Client: The target is cob(I)yrinic acid a,c-diamide adenosyltransferase from Ignisphaera aggregans.

Target sequence: MKIVHRGDNGYTDIIGARIPKDSYIIEFIGSVDELVSFLGIIRSTISENEALREIATKIKSIQLTLMKVAGIAAGDHRYSDLFSKYVEDVEKEIITFSKIVNVNHCFVVPGSSLESSLLHFARTLCRSVERRAVALLRNGLINRNIYVYLNRLSDLLYVYALYVDAIRGIDFERLD

Starting minibinder: RIEILSELVRKMIEKYIELGADEDDLEELLEEFYEELLENGFSEDEAAEHVAALYYYMYYFMRRR

Consultant: Every structure and change in binding here is predicted, not measured.

Client: What is your verdict on Y56Q+Y57F?

Consultant: Favourable; predicted binding goes up. On the binder's third helix, Gln56 keeps tyrosine's contact with target Ile26, hydrogen-bonds to its backbone and reaches target Ile29. Binder Phe57 covers target Ala70, Gly71 and Ala74 as before, a nonpolar patch that probably needs no hydroxyl. Binder Phe61 also gains target Val36. Either swap could be responsible, and this mutant becomes the working design.

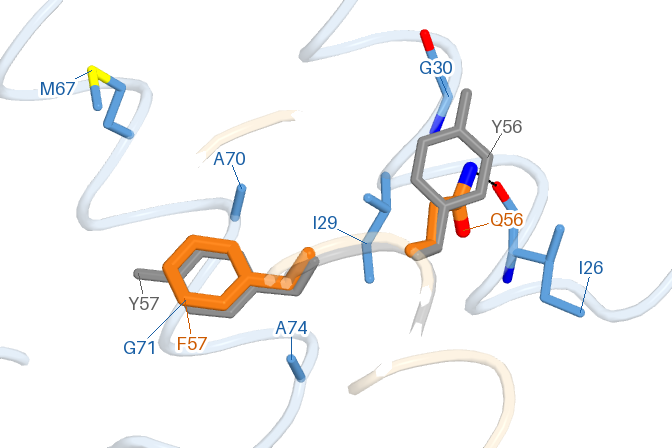
Y56Q+Y57F near target Ile26, Ile29, Ala70 and Ala74, with old side chains gray, new ones orange and target residues blue. These views use one predicted model apiece and draw its polar contacts as dashes; the text goes by what most predictions agree on, which may be fewer bonds.

Client: Is E27R an improvement on the working design?

Consultant: No, it is predicted to be roughly equal. This second-helix position trades contact with target Lys2 for target Met1, and its charge seems to matter little. The binder keeps Glu27.

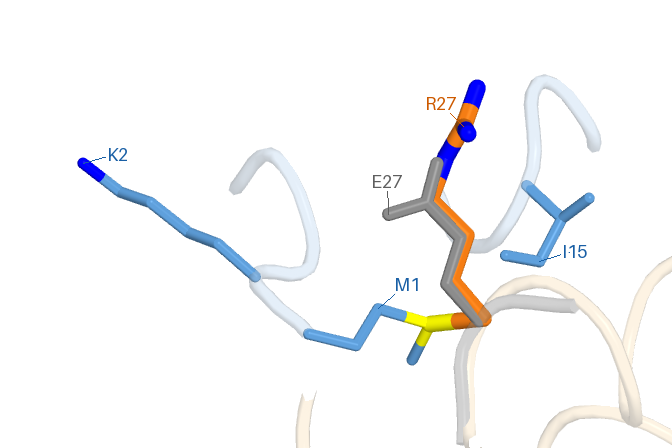
E27R with target Met1, Lys2 and Ile15.

Client: Could S6V+A52P+Y59A weaken the interaction?

Consultant: Yes, the prediction is far weaker, with no reliable bound arrangement. Valine lacks the hydroxyl that lets binder Ser6, on the first helix, bond to the backbone of target Gly75 and His77. Binder Ala52 and Tyr59 only graze the target, though proline may distort the third helix. The effects cannot be separated.

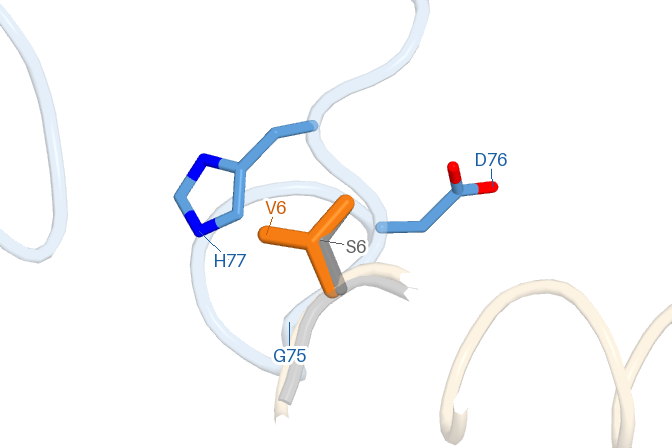
S6V overlaid on the earlier pose, beside target Gly75, Asp76 and His77.

Client: How do you rate E49Q+A52D+F61G?

Consultant: Very unfavourable; predicted binding drops sharply, and the binder's placement becomes uncertain. Glycine removes the binder Phe61 ring that lies against target Val32, Asp33, Val36, Met67 and Ala70. Binder Asp52 would put charge near target isoleucines, while Gln49 may alter Glu49's hydrogen bond to target Ser23. Any of these could contribute.

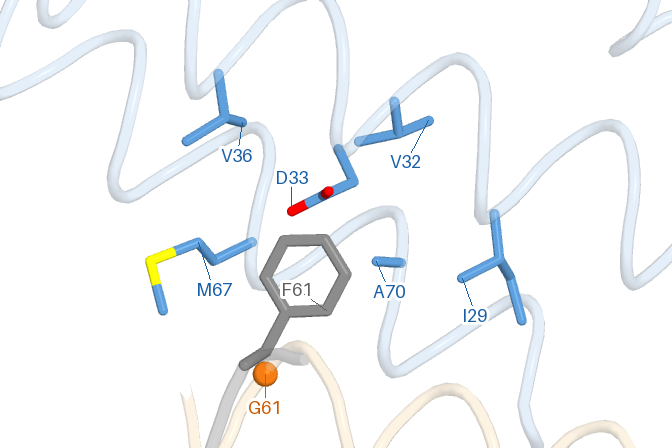
F61G with target Val32, Asp33, Val36, Met67 and Ala70.

Client: Does R10S+I13V+E14D improve on the working design?

Consultant: Yes, a predicted improvement. On the binder's first helix, Asp14 forms a salt bridge with target Arg78, which Glu14 hardly touches. Binder Ser10 retains Arg10's contact with that arginine, perhaps easing repulsion between positive charges. Binder Val13 loosens Ile13's contact with target Asp76, and binder Tyr60 loses target Asp33. All three swaps carry forward, sharing the credit.

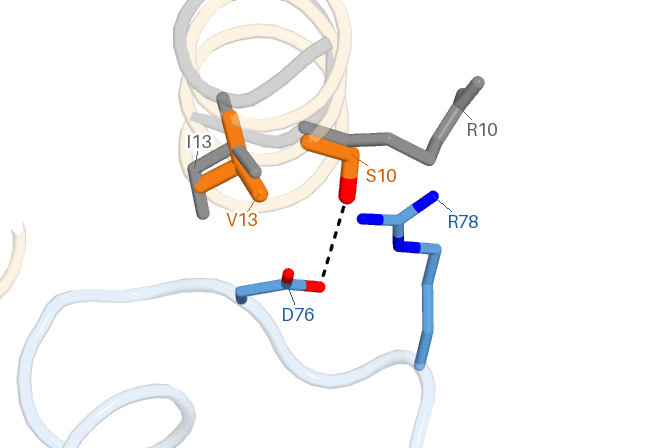
R10S+I13V with target Asp76 and Arg78.

Client: Might H50W weaken binding?

Consultant: Unlikely; it is predicted to strengthen it greatly. Binder His50, on the third helix, has no lasting target contact, whereas Trp50 rests against target Ile25, Ala74 and Leu141. The larger ring apparently spans a hydrophobic patch that histidine leaves uncovered. It joins the working design.

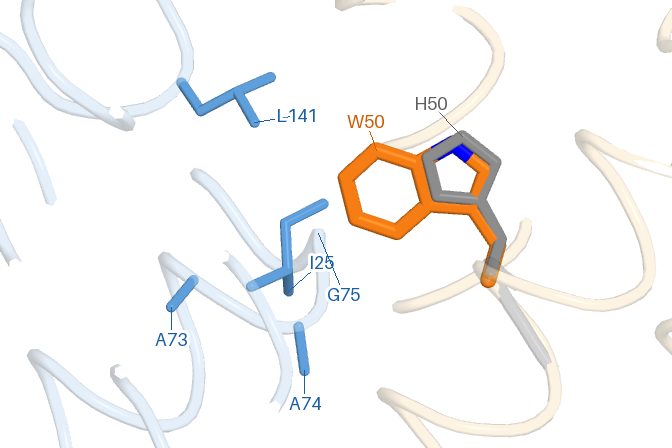
H50W with target Ile25, Ala74 and Leu141.

Client: What verdict would you give E27N+L54Y?

Consultant: Unfavourable; computed binding falls a long way. Binder position 27 has no steady partner before or after, and position 54 merely brushes target Ala74 either way. The contacts don't explain the loss.

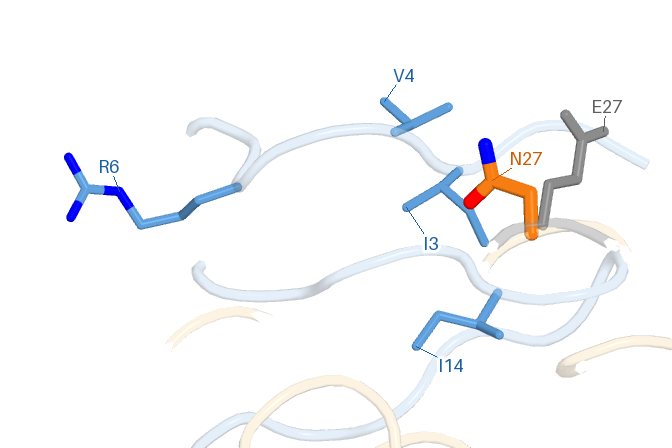
E27N with target Ile3, Val4, Arg6 and Ile14.

Client: Is E27I+W50L+A52S better than the working design?

Consultant: No, a large predicted step backward. Binder Ile27 gains target Ile3, and binder Ser52 keeps alanine's contact with target Ile19. Binder Leu50, however, loses the tryptophan's hold on target Ile25, Ala74 and Leu141. Leucine is hydrophobic but may be too small here, although this mutant doesn't isolate it.

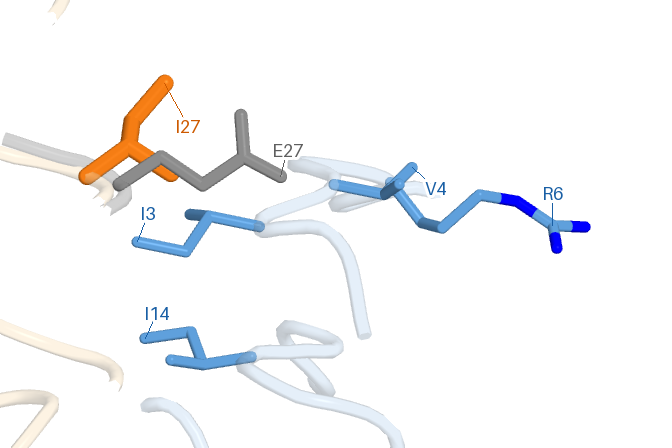
E27I with target Ile3, Val4, Arg6 and Ile14.

Client: Could V9W weaken the interaction?

Consultant: Yes, a severe loss is expected, with no dependable model of the complex. Binder Val9, on the first helix, sits against the target loop at Gly75 and Asp76. There is probably no room for tryptophan so close to that backbone.

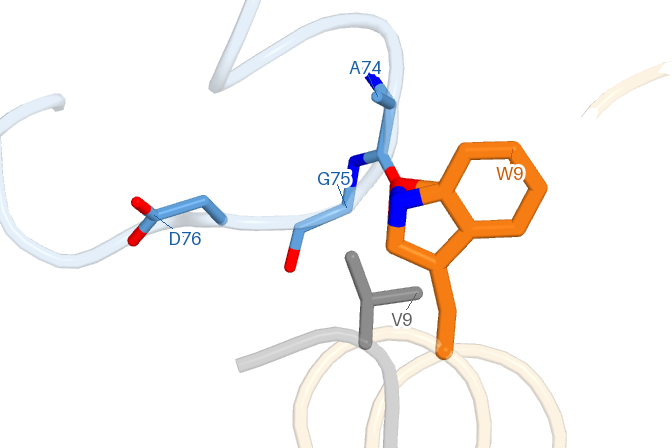
V9W with target Ala74, Gly75 and Asp76.

Client: How would you judge Y55M?

Consultant: Unfavourable; predicted binding goes down. Binder Tyr55, on the third helix, has no persistent contact, while Met55 reaches target Val4. Elsewhere, binder Tyr60 regains target Asp33, but binder Val51 loses target Ile15. That lost hydrophobic contact may outweigh the gains, so the tyrosine stays.

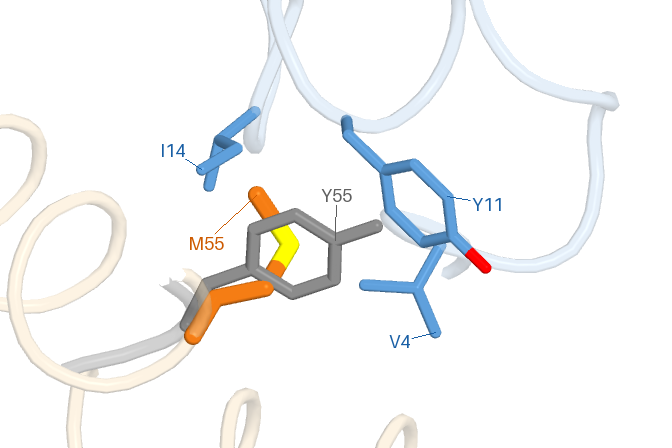
Y55M with target Val4, Tyr11 and Ile14.

Client: Would L5F+E49Q+A53V be an improvement?

Consultant: No, it is modelled as far worse. Binder position 5 still touches target Gly75, Val53 adds target Ile25 to alanine's Ala74 contact, and binder Ser6 and Ser10 gain hydrogen bonds. But binder Gln49 trades the bond to target Ser23 for contact with Ile19, binder Trp50 loses target Ala74, and binder Gln56 loses its backbone bond. The third helix may sit less snugly.

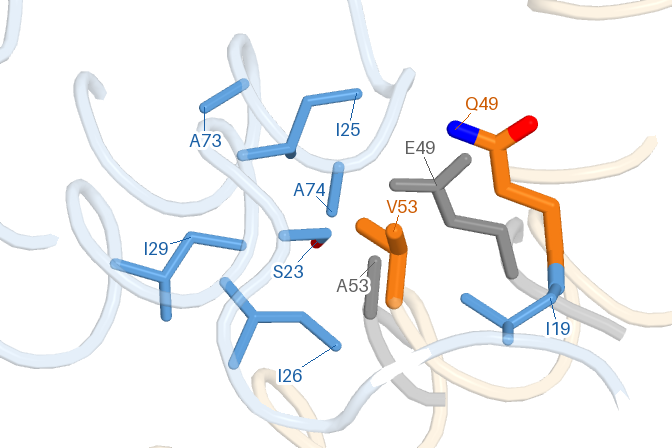
E49Q+A53V with target Ile19, Ser23, Ile25 and Ala74.

Client: Might D14I+L54M weaken binding?

Consultant: Yes, drastically in the prediction, which cannot settle on a placement. Isoleucine cannot replace binder Asp14's salt bridge to target Arg78. Binder Leu54 only skims target Ala74, but its swap could also contribute.

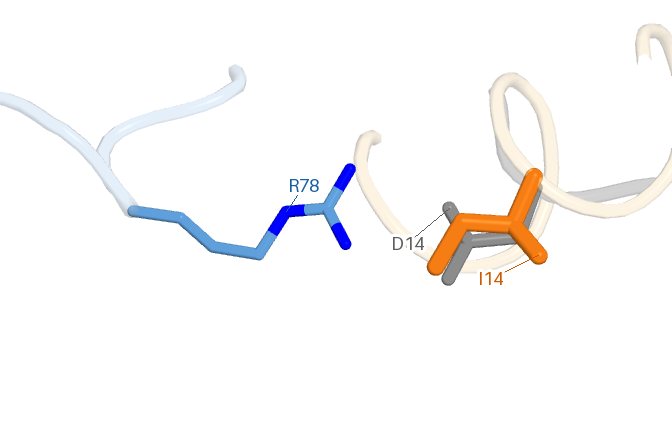
D14I overlaid on the earlier pose, beside target Arg78.

Client: What is the verdict on S10A?

Consultant: Neutral; predicted binding is flat. Binder Ala10 leans on target Arg78 just as Ser10 does, suggesting the hydroxyl adds little. The working design keeps serine.

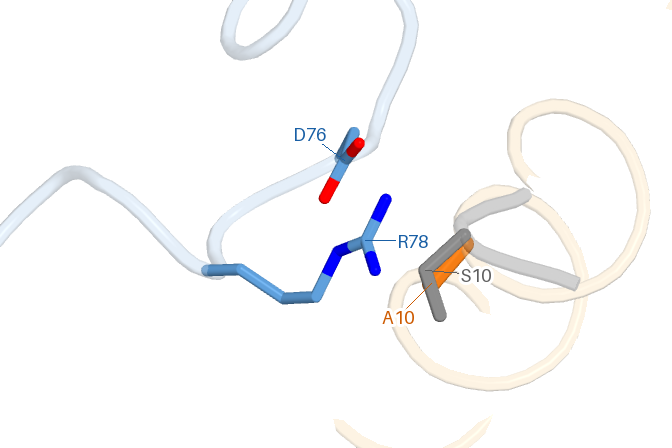
S10A with target Asp76 and Arg78.

Client: Does I2K+A48R improve on the working design?

Consultant: No, it is a major predicted setback. Binder Lys2 exchanges isoleucine's packing against target His77 and Leu141 for a backbone hydrogen bond to target Gly140. Binder Arg48 gives up alanine's contact with target Ile19 and only grazes target Ile15, Gly16 and Arg18. Both swaps replace nonpolar packing with long, charged side chains, a plausible cause.

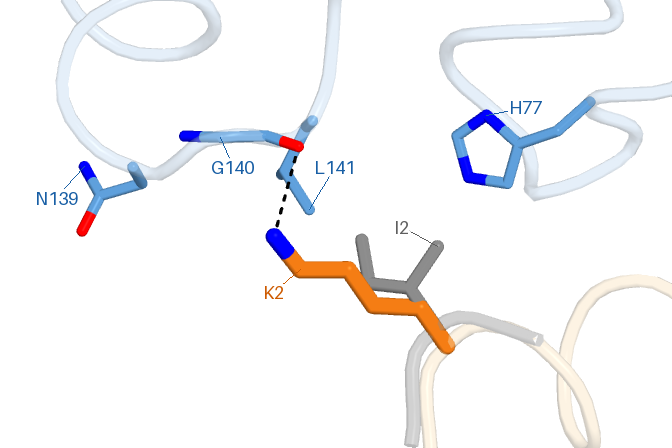
I2K with target His77, Gly140 and Leu141.

Client: Could D14N weaken the interaction?

Consultant: Yes, computed binding is far weaker, and no trustworthy arrangement emerges. Asparagine resembles binder Asp14 in size but lacks the charge for a salt bridge with target Arg78. Because this swap comes alone, it is good evidence that the negative charge matters.

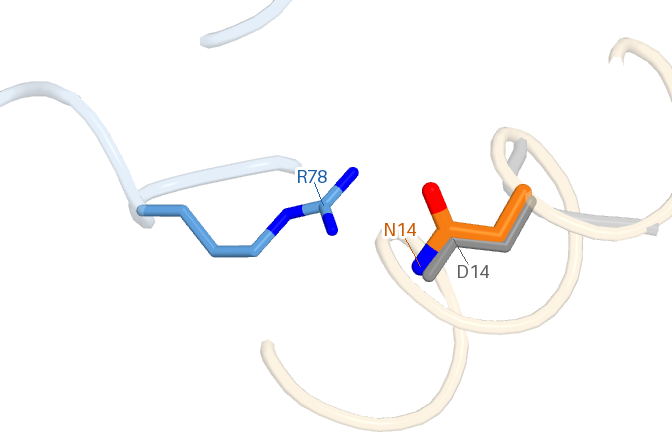
D14N overlaid on the earlier pose, beside target Arg78.

Client: How do you rate S6Q+A48P?

Consultant: Unfavourable; predicted binding falls steeply. Binder Gln6 still touches target His77 but loses serine's hydrogen bond to its backbone, perhaps through being too long. Binder Pro48 keeps target Ile19 and adds Ala17, yet may strain its own helix. Either could be at fault.

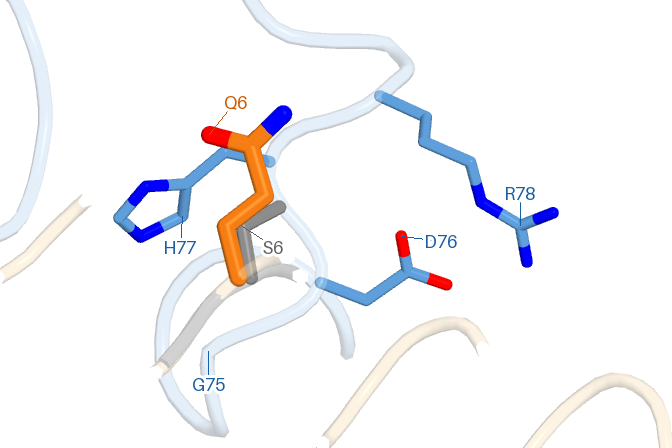
S6Q with target Gly75, Asp76, His77 and Arg78.

Client: Is D14S+E27Q an improvement?

Consultant: No, it is predicted to be much worse, with the binder's position unresolved. Binder Glu27 has no steady contact to lose, so the likelier cause is that binder Ser14 cannot maintain the salt bridge to target Arg78.

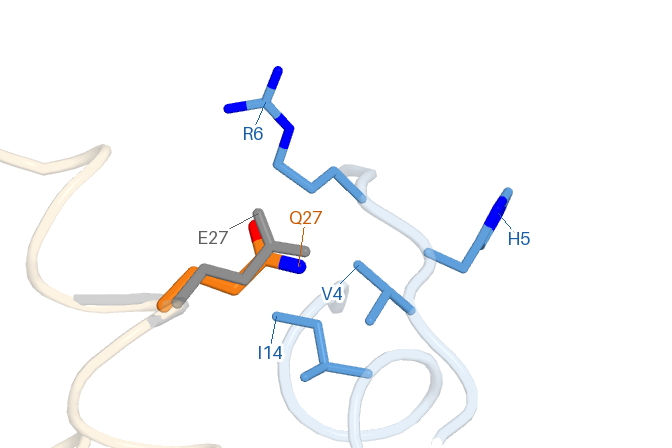
E27Q overlaid on the earlier pose, beside target Val4, His5, Arg6 and Ile14.

Client: Might S6N+V13F weaken binding?

Consultant: Yes, a large loss is predicted, without a convincing bound structure. Asparagine may disrupt binder Ser6's bond to the target His77 backbone. Phenylalanine may crowd target Asp76 and Arg78, which binder Val13 only brushes. Both explanations remain tentative.

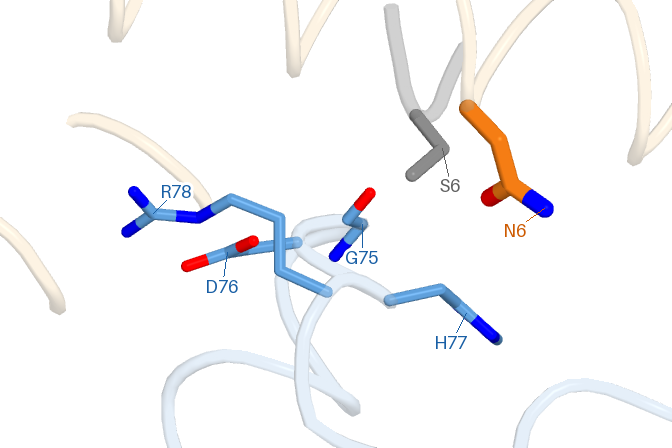
S6N with target Gly75, Asp76, His77 and Arg78.

Client: Which design comes out best overall?

Consultant: The one carrying R10S+I13V+E14D+H50W+Y56Q+Y57F. It is predicted to bind far better than the start, with a confidently modelled interface.

Final sequence: RIEILSELVSKMVDKYIELGADEDDLEELLEEFYEELLENGFSEDEAAEWVAALYQFMYYFMRRR

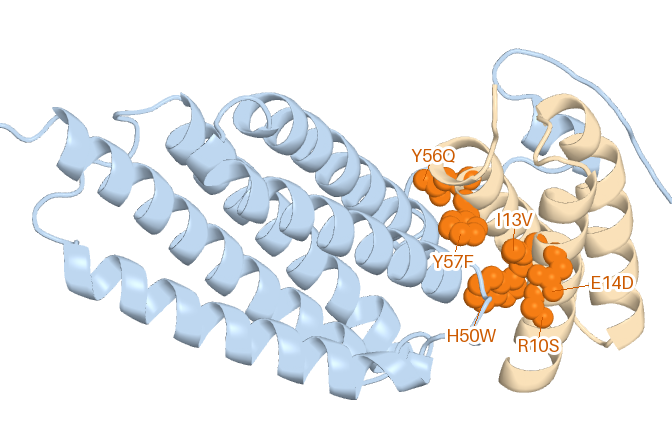
The whole final complex, with the target pale blue, the binder pale orange and side chains that differ from the start as orange spheres.

Client: What does this target want from a binder?

Consultant: The predictions most clearly favour a large aromatic side chain at binder position 50, where tryptophan covers target Ile25, Ala74 and Leu141, and a negative charge at 14, where aspartate pairs with target Arg78.

Along the third helix, the favoured design sets Phe57 and Phe61 against the target's largely nonpolar helical surface, with Gln56 hydrogen-bonding to the target Ile26 backbone and Glu49 to target Ser23. Binder positions 48, 52 and 53 stay as alanines. On the first helix, it has hydrophobic Ile2, Ser6 for the target His77 backbone, and compact residues at 9, 10 and 13. Most of these preferences come from combined swaps, so they are less certain. Binder position 10 tolerates alanine, and 27 tolerates arginine.

The predictions argue against removing the binder's charge at 14, putting tryptophan at 9 or using methionine at 55. More tentatively, they disfavour shrinking 50 or 61, replacing Ser6 or Leu54, putting charges at 2, 48 or 52, and introducing proline into the third helix.